# Fitting an antibody to a Coriobacteriia serine protease

The surface this antibody covers combines a helical stretch, several strands and their neighboring loops. It belongs to a serine protease from Coriobacteriia, of which the sequence here may be one domain.

Target: MYEPSKIMQSFFIAGFQYHDGALALKKLKAGKKLELIAEPDNPHDPDAVAIYRKGVHLGYVPGDSNATIAQLLRFGHANVLECRIMQVDKKADPWKQVRVGIYVTDNRKQKKAE

Starting antibody Fv: VH: QVQLQESGPGLVKPSETLSLTCTVSGFSIDGNLWHWVRQAPGKGLEWLGVILGGEDSLYNTPFTSRLTISVDTSKNQFSLKLSSVTAADTAVYYCARGNKKPLDHWGQGTLVTVSS VL: EIVLTQSPDFQSVTPKEKVTITCRASQSVINYLHWYQQKPDQSPKLLIKHATQLESGIPSRFSGSGSGTDFTLTINSLEAEDAATYYCQQSYIYPYTFGQGTKLEIK

Predicted starting complex, target first:
């Protein structure tokens, strides 16, 4: 019996109003998968983690929530993380428009393969 | 491999509408950012606008009243219309894909001349 | 809008020399600064993304540095095929803007 993925943390996308979020907002729905990209060369925060939907930059993981995610990504462990939209509120203030969840993927299947 | 190709008339009369189409192959246009950039002869690059596959677009300030960018997902194409053209609109027009901010693939460009 | 100013506008260089091109932004663009090469009669080609990241397929003699407002494209050991015009471009806020270009010629 397999257990579903467990949520690790959730937050609103930071900086949503400053990037391509407004262009994407009508296409964002709960359940859609997002990509996390570490920015170790970011001069303002070496733990910065950008959030993308396909090729569209939506914003960042908040600075108070990014340390563990950034370390996992920096050392090549992106496959243990899954990021999905939990909620979209088009009428909220920009810093509360898109809530996302970070989930731990079920890596136990890879060990059974060989 | 992603490829972009501009097409449309190379000659447009003043005050008429310039119309170009970018055909995308090797990649689905839906859900990504697609840009138009132009370059007047002997001049630099000028960003015109962007569309997210669908209907949301944003234009450079001088063009907000004259420029329309649209997408046809069934043909995997996006288009540019620039109304009320003058000689100042003579340029090579490029389409390009935005991928995590930079413009990573460009069409070959097409020269559009505005002349009576 | 954010103005990007490149220096120099033009440079004539000898093969195998080191070339440095600068780009200054009128306000911080963090690392949302990209470099393009445009050879005569060709479309622009992405060289460096996010200030420092070499695009796949670009020779390692190209590198980028900087953040905030001051950025540099460096070509170590210039080759003849590097004769081109080089542009910086910011993607931090709309409208996207380009520098005025730097033309490199080979002596």
């Amino acid at each position: 019996m397999y257990e579903p993925s467990k949520i690790m943390q959730s937050f609103f996308i930071a900086g949503f109003q400053y990037h391509d979020g407004a262009l994407a907002l009508k296409k964002l729905k709960a359940g859609k998968k997002l990509e996390l990209i570490a920015e170790p060369d970011n001069p303002h925060d070496p733990d910065a983690v950008a959030i993308y939907r396909k090729g569209v930059h939506l914003g960042y993981v908040p600075g108070d929530s990014n340390a563990t995610i950034a370390q996992l990504l920096r050392f090549g462990h992106a496959n243990v993380l899954e990021c999905r939209i939990m909620q979209v509120d088009k009428k909220a203030d920009p810093w509360k428009q898109v809530r996302v969840g970070i989930y731990v993927t079920d890596n136990r299947k890879q060990k059974k393969a060989e | 491999q992603v490829q972009l190709q501009e097409s449309g008339p190379g000659l447009v009369k003043p005050s008429e509408t310039l119309s170009l189409t970018c055909t995308v192959s090797g990649f689905s246009i839906d859900g990504n950012l697609w840009h138009w950039v132009r370059q007047a002869p002997g001049k630099g690059l000028e960003w015109l606008g962007v569309i997210l596959g669908g209907e949301d677009s944003l234009y450079n300030t001088p063009f907000t009243s004259r420029l329309t960018i649209s997408v046809d997902t069934s043909k995997n194409q996006f288009s540019l219309k620039l109304s009320s053209v003058t000689a100042a609109d003579t340029a090579v027009y490029y389409c390009a894909r935005g991928n995590k901010k930079p413009l990573d693939h460009w069409g070959q460009g097409t020269l559009v001349t505005v002349s009576s | 809008e954010i103005v990007l100013t490149q220096s120099p506008d033009f440079q004539s260089v000898t093969p195998k020399e080191k070339v440095t091109i600068t780009c200054r932004a009128s306000q911080s663009v963090i690392n949302y600064l990209h470099w393009y090469q445009q050879k005569p009669d060709q479309s622009p080609k992405l060289l460096i993304k996010h200030a420092t990241q070499l695009e796949s397929g670009i020779p390692s003699r190209f590198s980028g540095s900087g953040s905030g407002t001051d950025f540099t494209l460096t070509i170590n050991s210039l080759e003849a095929e590097d004769a081109a015009t080089y542009y910086c471009q910011q993607s931090y806020i709309y409208p996207y803007t380009f520098g005025q270009g730097t033309k490199l010629e080979i002596k």

All structures and effects on binding are computed from a model's assessment of the interface, and none is measured. Numbering runs sequentially along each chain. Each variant is made from the best design so far, called the template.

## Variant 1: light-chain Y32W + Y96H

What happens when tyrosines in CDR-L1 and CDR-L3 take different rings?

Result: The pair is expected to hurt binding. Neither the start nor this variant is reliably placed on the target, so contacts cannot say why.

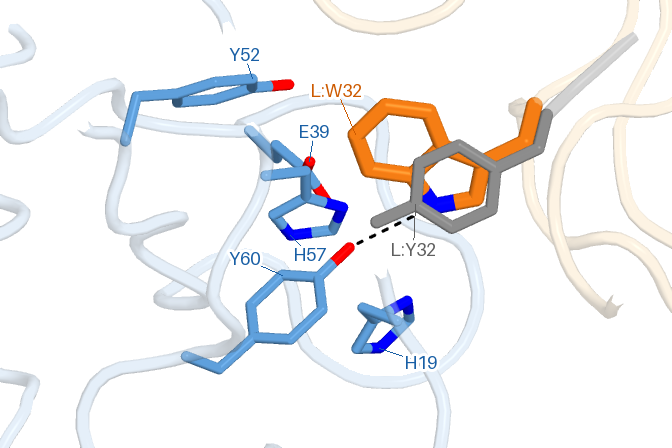
Light-chain Y32W, old side chain gray and new orange, with target H19, E39, H57 and Y60 in blue. Only one of the repeated predictions is pictured each time, with dashes for its possible hydrogen bonds; the text follows the consensus of the predictions, so the two can differ.

## Variant 2: heavy-chain K101N + light-chain H50I

What if CDR-H3 gives up a charge and CDR-L2 gains an aliphatic side chain?

Result: This is a poorer predicted binder, again without a dependable pose to interpret.

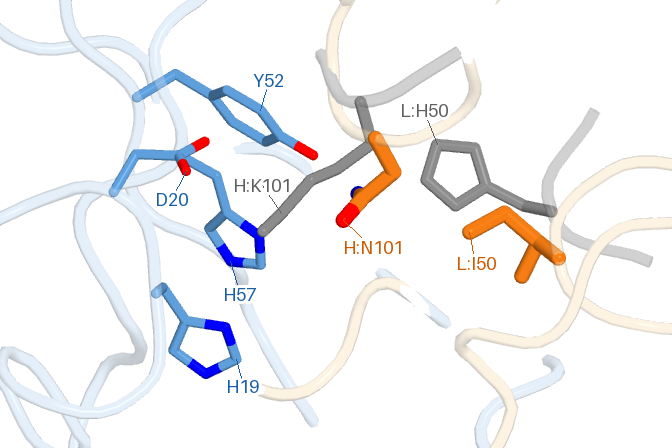
Heavy-chain K101N + light-chain H50I with target H19, D20, Y52 and H57.

## Variant 3: heavy-chain L33I + N99E + light-chain I30L

How does an acid in CDR-H3 fare alongside two conservative swaps?

Result: The variant is inferior by the score, and its placement remains uncertain.

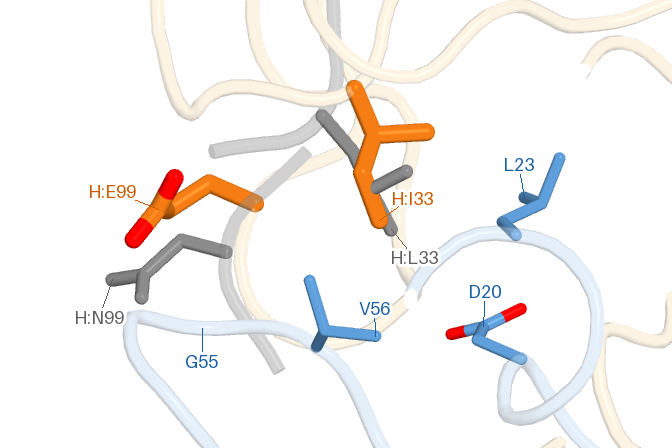
Heavy-chain L33I + N99E with target D20, L23, G55 and V56.

## Variant 4: heavy-chain G53I + light-chain Y32L + Y92R

What comes of adding bulk to CDR-H2 while replacing two light-chain rings?

Result: Binding is predicted to weaken. With no trustworthy pose, the cause is unknown.

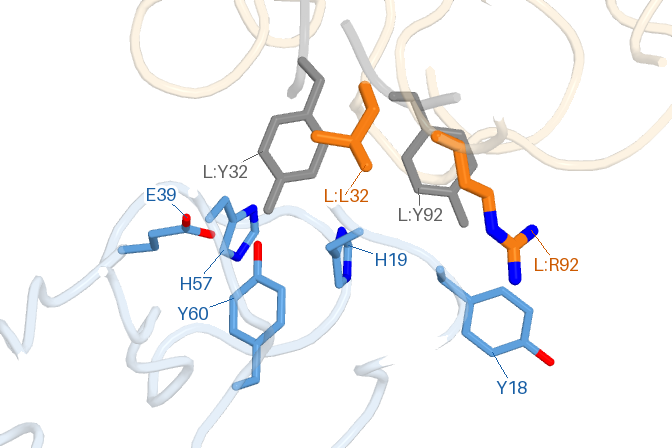
Light-chain Y32L + Y92R with target Y18, H19, E39, H57 and Y60.

## Variant 5: heavy-chain N99F

What does a phenyl ring do in place of this CDR-H3 amide?

Result: It is expected to help, and this becomes the template. The antibody now has a defined pose, with heavy-chain F99 against target G55. Glycine leaves its backbone exposed, plausibly offering the ring a flat resting place.

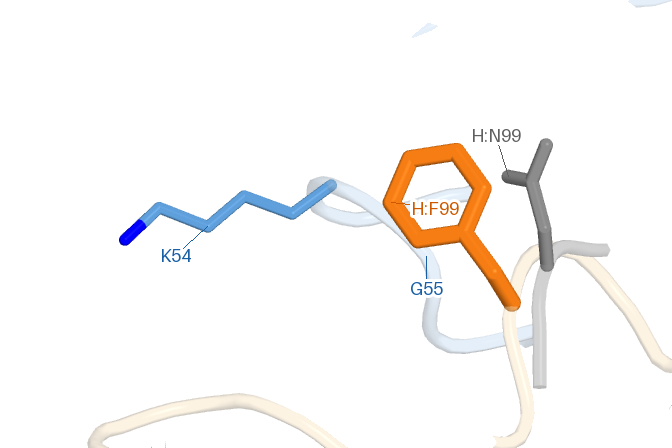
Heavy-chain N99F with target K54 and G55.

## Variant 6: heavy-chain G31D + D56S

What if CDR-H1 gains an acid while CDR-H2 loses one?

Result: The pair is predicted to strengthen binding and is carried forward. Heavy-chain D31 forms a salt bridge with target K54, which glycine only grazed. Heavy-chain S56 gives up a salt bridge to target K26 but hydrogen-bonds to the backbone of L23, and the heavy-chain G53 backbone bonds to target K27. Either substitution could supply the gain.

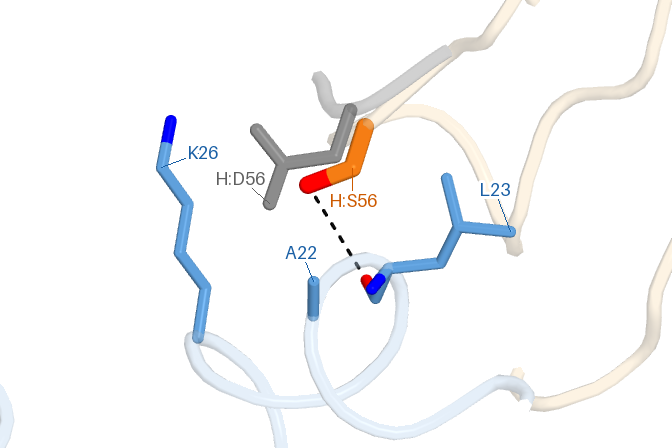
Heavy-chain D56S with target A22, L23 and K26.

## Variant 7: heavy-chain K100Q + light-chain S28H + Y94K

How does moving a positive charge from CDR-H3 to CDR-L3 work out, with histidine added to CDR-L1?

Result: The combination is expected to hurt. Heavy-chain Q100 loses the salt bridge to target E35 and contact with I37. Light-chain H28 trades a hydrogen bond to target H44 for contact with P43. Light-chain K94 pairs with target D20 but leaves L23. The losses may outweigh that new charge pair.

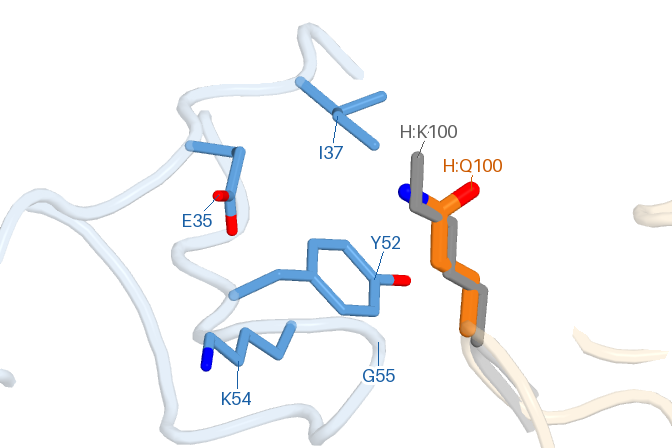
Heavy-chain K100Q with target E35, I37, Y52 and G55.

## Variant 8: heavy-chain K100F + light-chain I30V

What if that CDR-H3 lysine turns aromatic while a CDR-L1 side chain shrinks?

Result: This better predicted binder becomes the template. Heavy-chain F100 lies against target E35, Y52 and G55, losing the salt bridge but keeping its backbone hydrogen bond to G55. The ring may suit this strand surface. Light-chain V30 keeps target N42 but releases P43 and H44. Heavy-chain N32 gains a hydrogen bond to the target K54 backbone, and heavy-chain K101 meets target Y52.

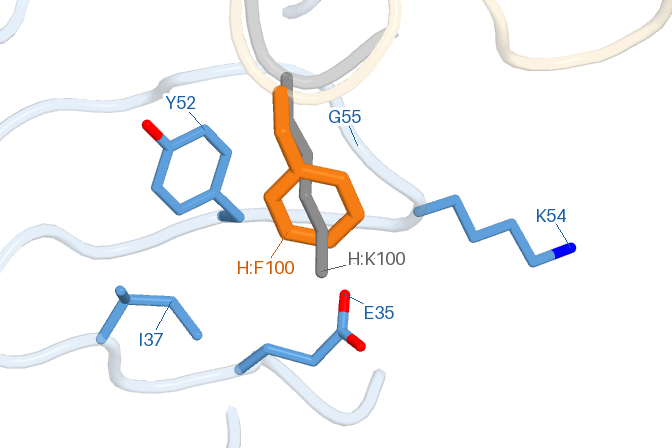
Heavy-chain K100F with target E35, I37, Y52 and G55.

## Variant 9: heavy-chain G54S + P102A + light-chain Y92N

What follows from exchanging a loop glycine, a proline and a tyrosine together?

Result: The variant is superior by the score, and all three are kept. Neither heavy-chain position steadily touches the target, and light-chain N92 only brushes target Y18 and H19, where tyrosine rested on H19. Heavy-chain K101 swaps its salt bridge with target D20 for a hydrogen bond to H19, while light-chain Y32 loses one to target H57. These contacts do not clearly explain the gain.

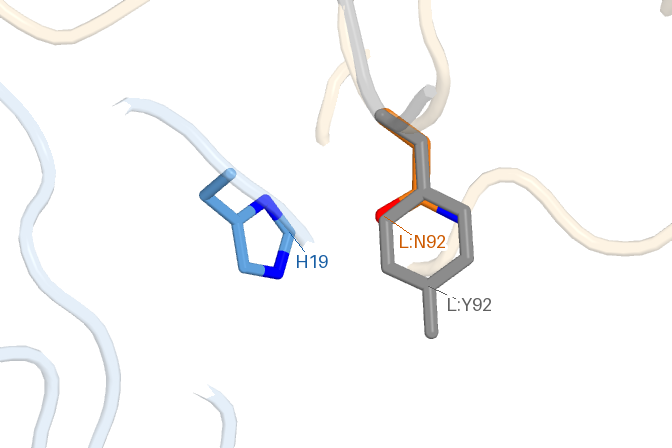
Light-chain Y92N with target H19.

## Variant 10: heavy-chain F99G + light-chain Y96K

What happens when CDR-H3 and CDR-L3 each give up a ring?

Result: Predicted binding weakens sharply. Heavy-chain G99 hardly reaches target G55, and light-chain K96 loses a marginal contact with target D20. Heavy-chain K101 leaves target Y52 and bonds to H57. Given variant 5, removing the phenylalanine is the likelier cause.

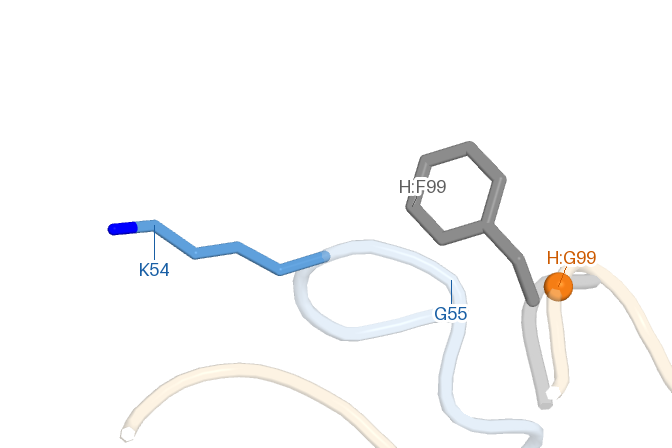
Heavy-chain F99G with target K54 and G55.

## Variant 11: light-chain Y94L

How does leucine compare with tyrosine here in CDR-L3?

Result: It makes a far poorer predicted binder. Tyrosine hydrogen-bonds to target D20 and leans on L23, whereas leucine only skims both, suggesting that ring and hydroxyl together suit this helix. Heavy-chain L52 also loses target V56, and heavy-chain K101 returns from target H19 to D20.

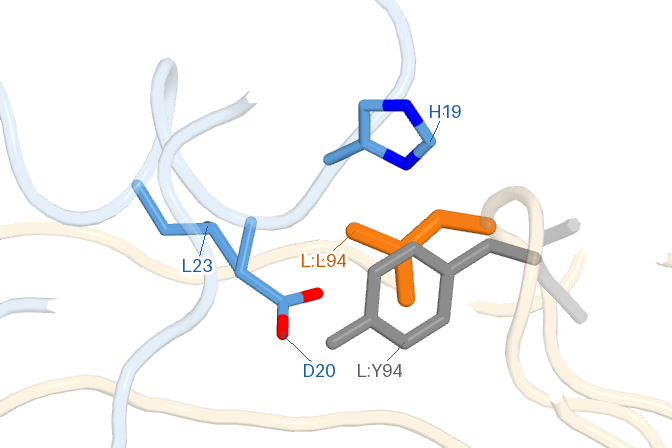
Light-chain Y94L with target H19, D20 and L23.

## Variant 12: heavy-chain D30Q + light-chain N31R

What if CDR-H1 loses an acid and CDR-L1 gains a base?

Result: Predicted binding is about unchanged, so the template stays. Light-chain R31 replaces a hydrogen bond to target D41 with salt bridges to E39 and D41, while heavy-chain Q30 loses the bridge to target K27. The effects may cancel.

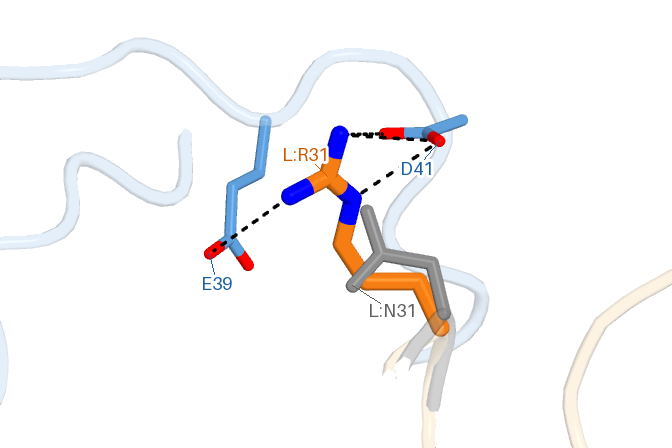
Light-chain N31R with target E39 and D41.

## Variant 13: heavy-chain D30Y + E55Y + F100T

How do two new tyrosines fare with a threonine in CDR-H3?

Result: The set is expected to hurt greatly. Both tyrosines contact target K27, but its salt bridge is gone. Heavy-chain T100 keeps the backbone bond to target G55 without covering that residue. Heavy-chain N32, L33 and K101 also lose contacts, so the damage may be shared.

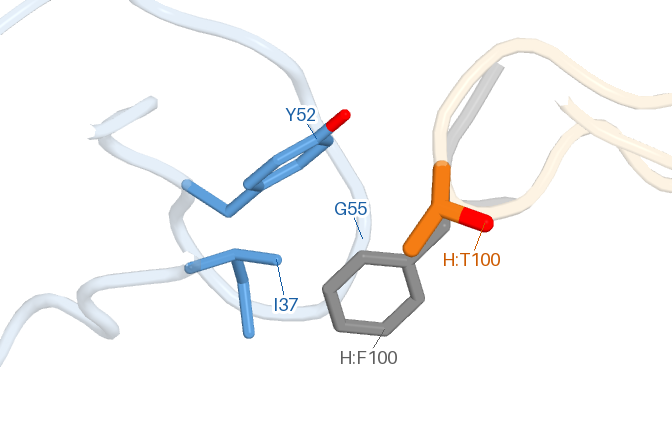
Heavy-chain F100T with target I37, Y52 and G55.

## Variant 14: light-chain V30I

What does restoring the original CDR-L1 isoleucine do?

Result: The variant is roughly level by the score, and valine stays. Contact shifts from target H44 to N42, and the light-chain N92 backbone bonds to target H19. This tolerance suggests that heavy-chain K100F drives the gain in variant 8.

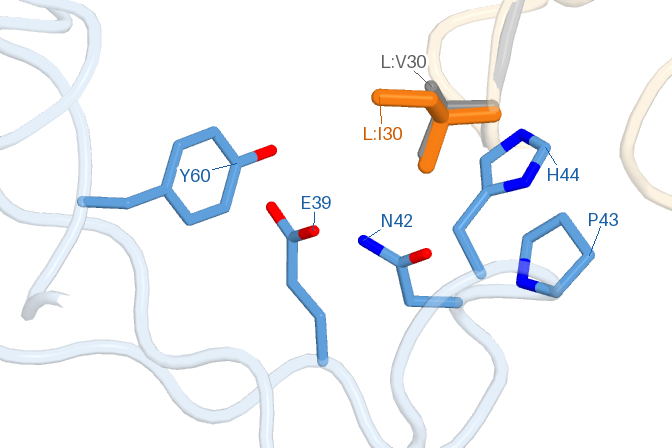
Light-chain V30I with target N42, P43 and H44.

## Variant 15: heavy-chain L52I + light-chain N31D + Y94N

What comes of an isomer swap in CDR-H2, an acid in CDR-L1 and an amide in CDR-L3?

Result: The variant is far inferior by the score. Heavy-chain I52 keeps leucine's contacts and adds target K27. Light-chain D31, however, loses the bond to target D41 and sits near E39, where repulsion is likely. Light-chain N94 forfeits tyrosine's hold on target D20 and L23, echoing variant 11.

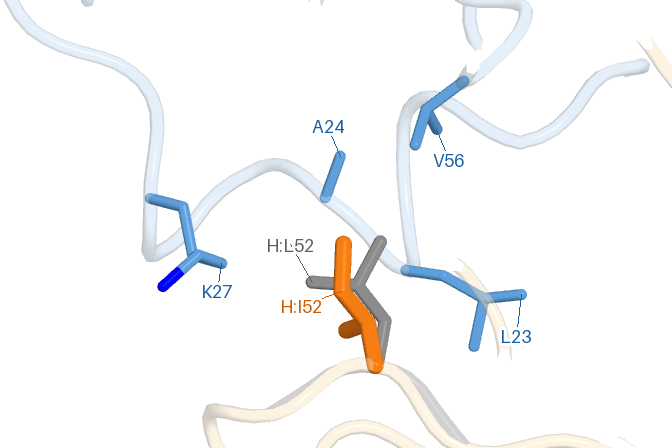
Heavy-chain L52I with target L23, A24, K27 and V56.

## Variant 16: heavy-chain D31E + S56W + light-chain V30T

What if two heavy-chain residues grow and CDR-L1 gains a hydroxyl?

Result: Binding is predicted to weaken greatly. Heavy-chain E31 bridges to both target R53 and K54, but heavy-chain W56 loses the bond to the target L23 backbone. Light-chain T30 touches target P43 instead of H44. Heavy-chain L52 and K101 and light-chain N31 lose contacts too, perhaps because tryptophan's bulk shifts the fit.

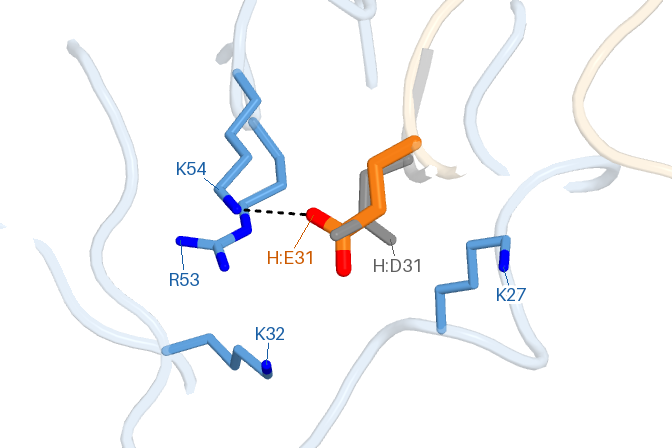
Heavy-chain D31E with target R53 and K54.

## Heavy-chain G31D + G54S + D56S + N99F + K100F + P102A + light-chain I30V + Y92N

Variant 9, carrying these substitutions, is the best overall. It is a far better predicted binder than the start, with a confidently modelled interface.

Final design: VH: QVQLQESGPGLVKPSETLSLTCTVSGFSIDDNLWHWVRQAPGKGLEWLGVILGSESSLYNTPFTSRLTISVDTSKNQFSLKLSSVTAADTAVYYCARGFFKALDHWGQGTLVTVSS VL: EIVLTQSPDFQSVTPKEKVTITCRASQSVVNYLHWYQQKPDQSPKLLIKHATQLESGIPSRFSGSGSGTDFTLTINSLEAEDAATYYCQQSNIYPYTFGQGTKLEIK

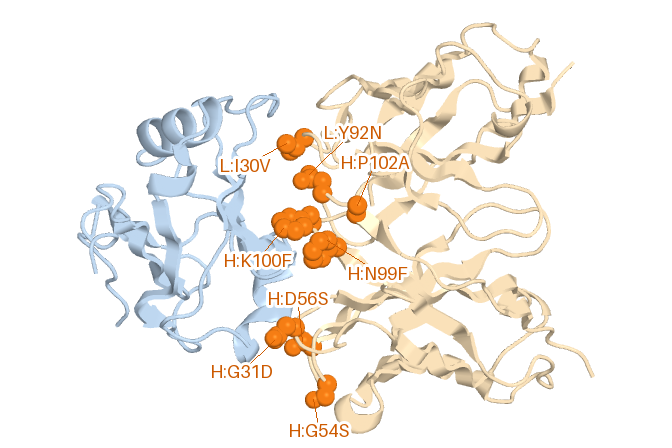
The final complex, target pale blue and antibody pale orange, with substituted side chains as orange spheres.

## What this target wants

Over the strands, the predictions favor aromatic rings: heavy-chain F99 on target G55, and heavy-chain F100 on target Y52 and G55. At the helix, they favor light-chain Y94, which engages both target D20 and L23. Single substitutions support heavy-chain F99 and light-chain Y94 most directly.

Around these, the favored design sets hydrophobic heavy-chain L33 and L52 on target V56, and small, polar heavy-chain S56 at the target L23 backbone. Acidic heavy-chain D30 and D31 meet target K27 and K54. Hydrogen bonds link heavy-chain K101 to target H19, and light-chain S28, N31 and Y32 to target H44, D41 and E39, respectively.

The predictions discourage removing the key rings. With less certainty, since those substitutions come in groups, they also disfavor bulk at heavy-chain position 56 and an acid at light-chain position 31, facing the target's acidic loop.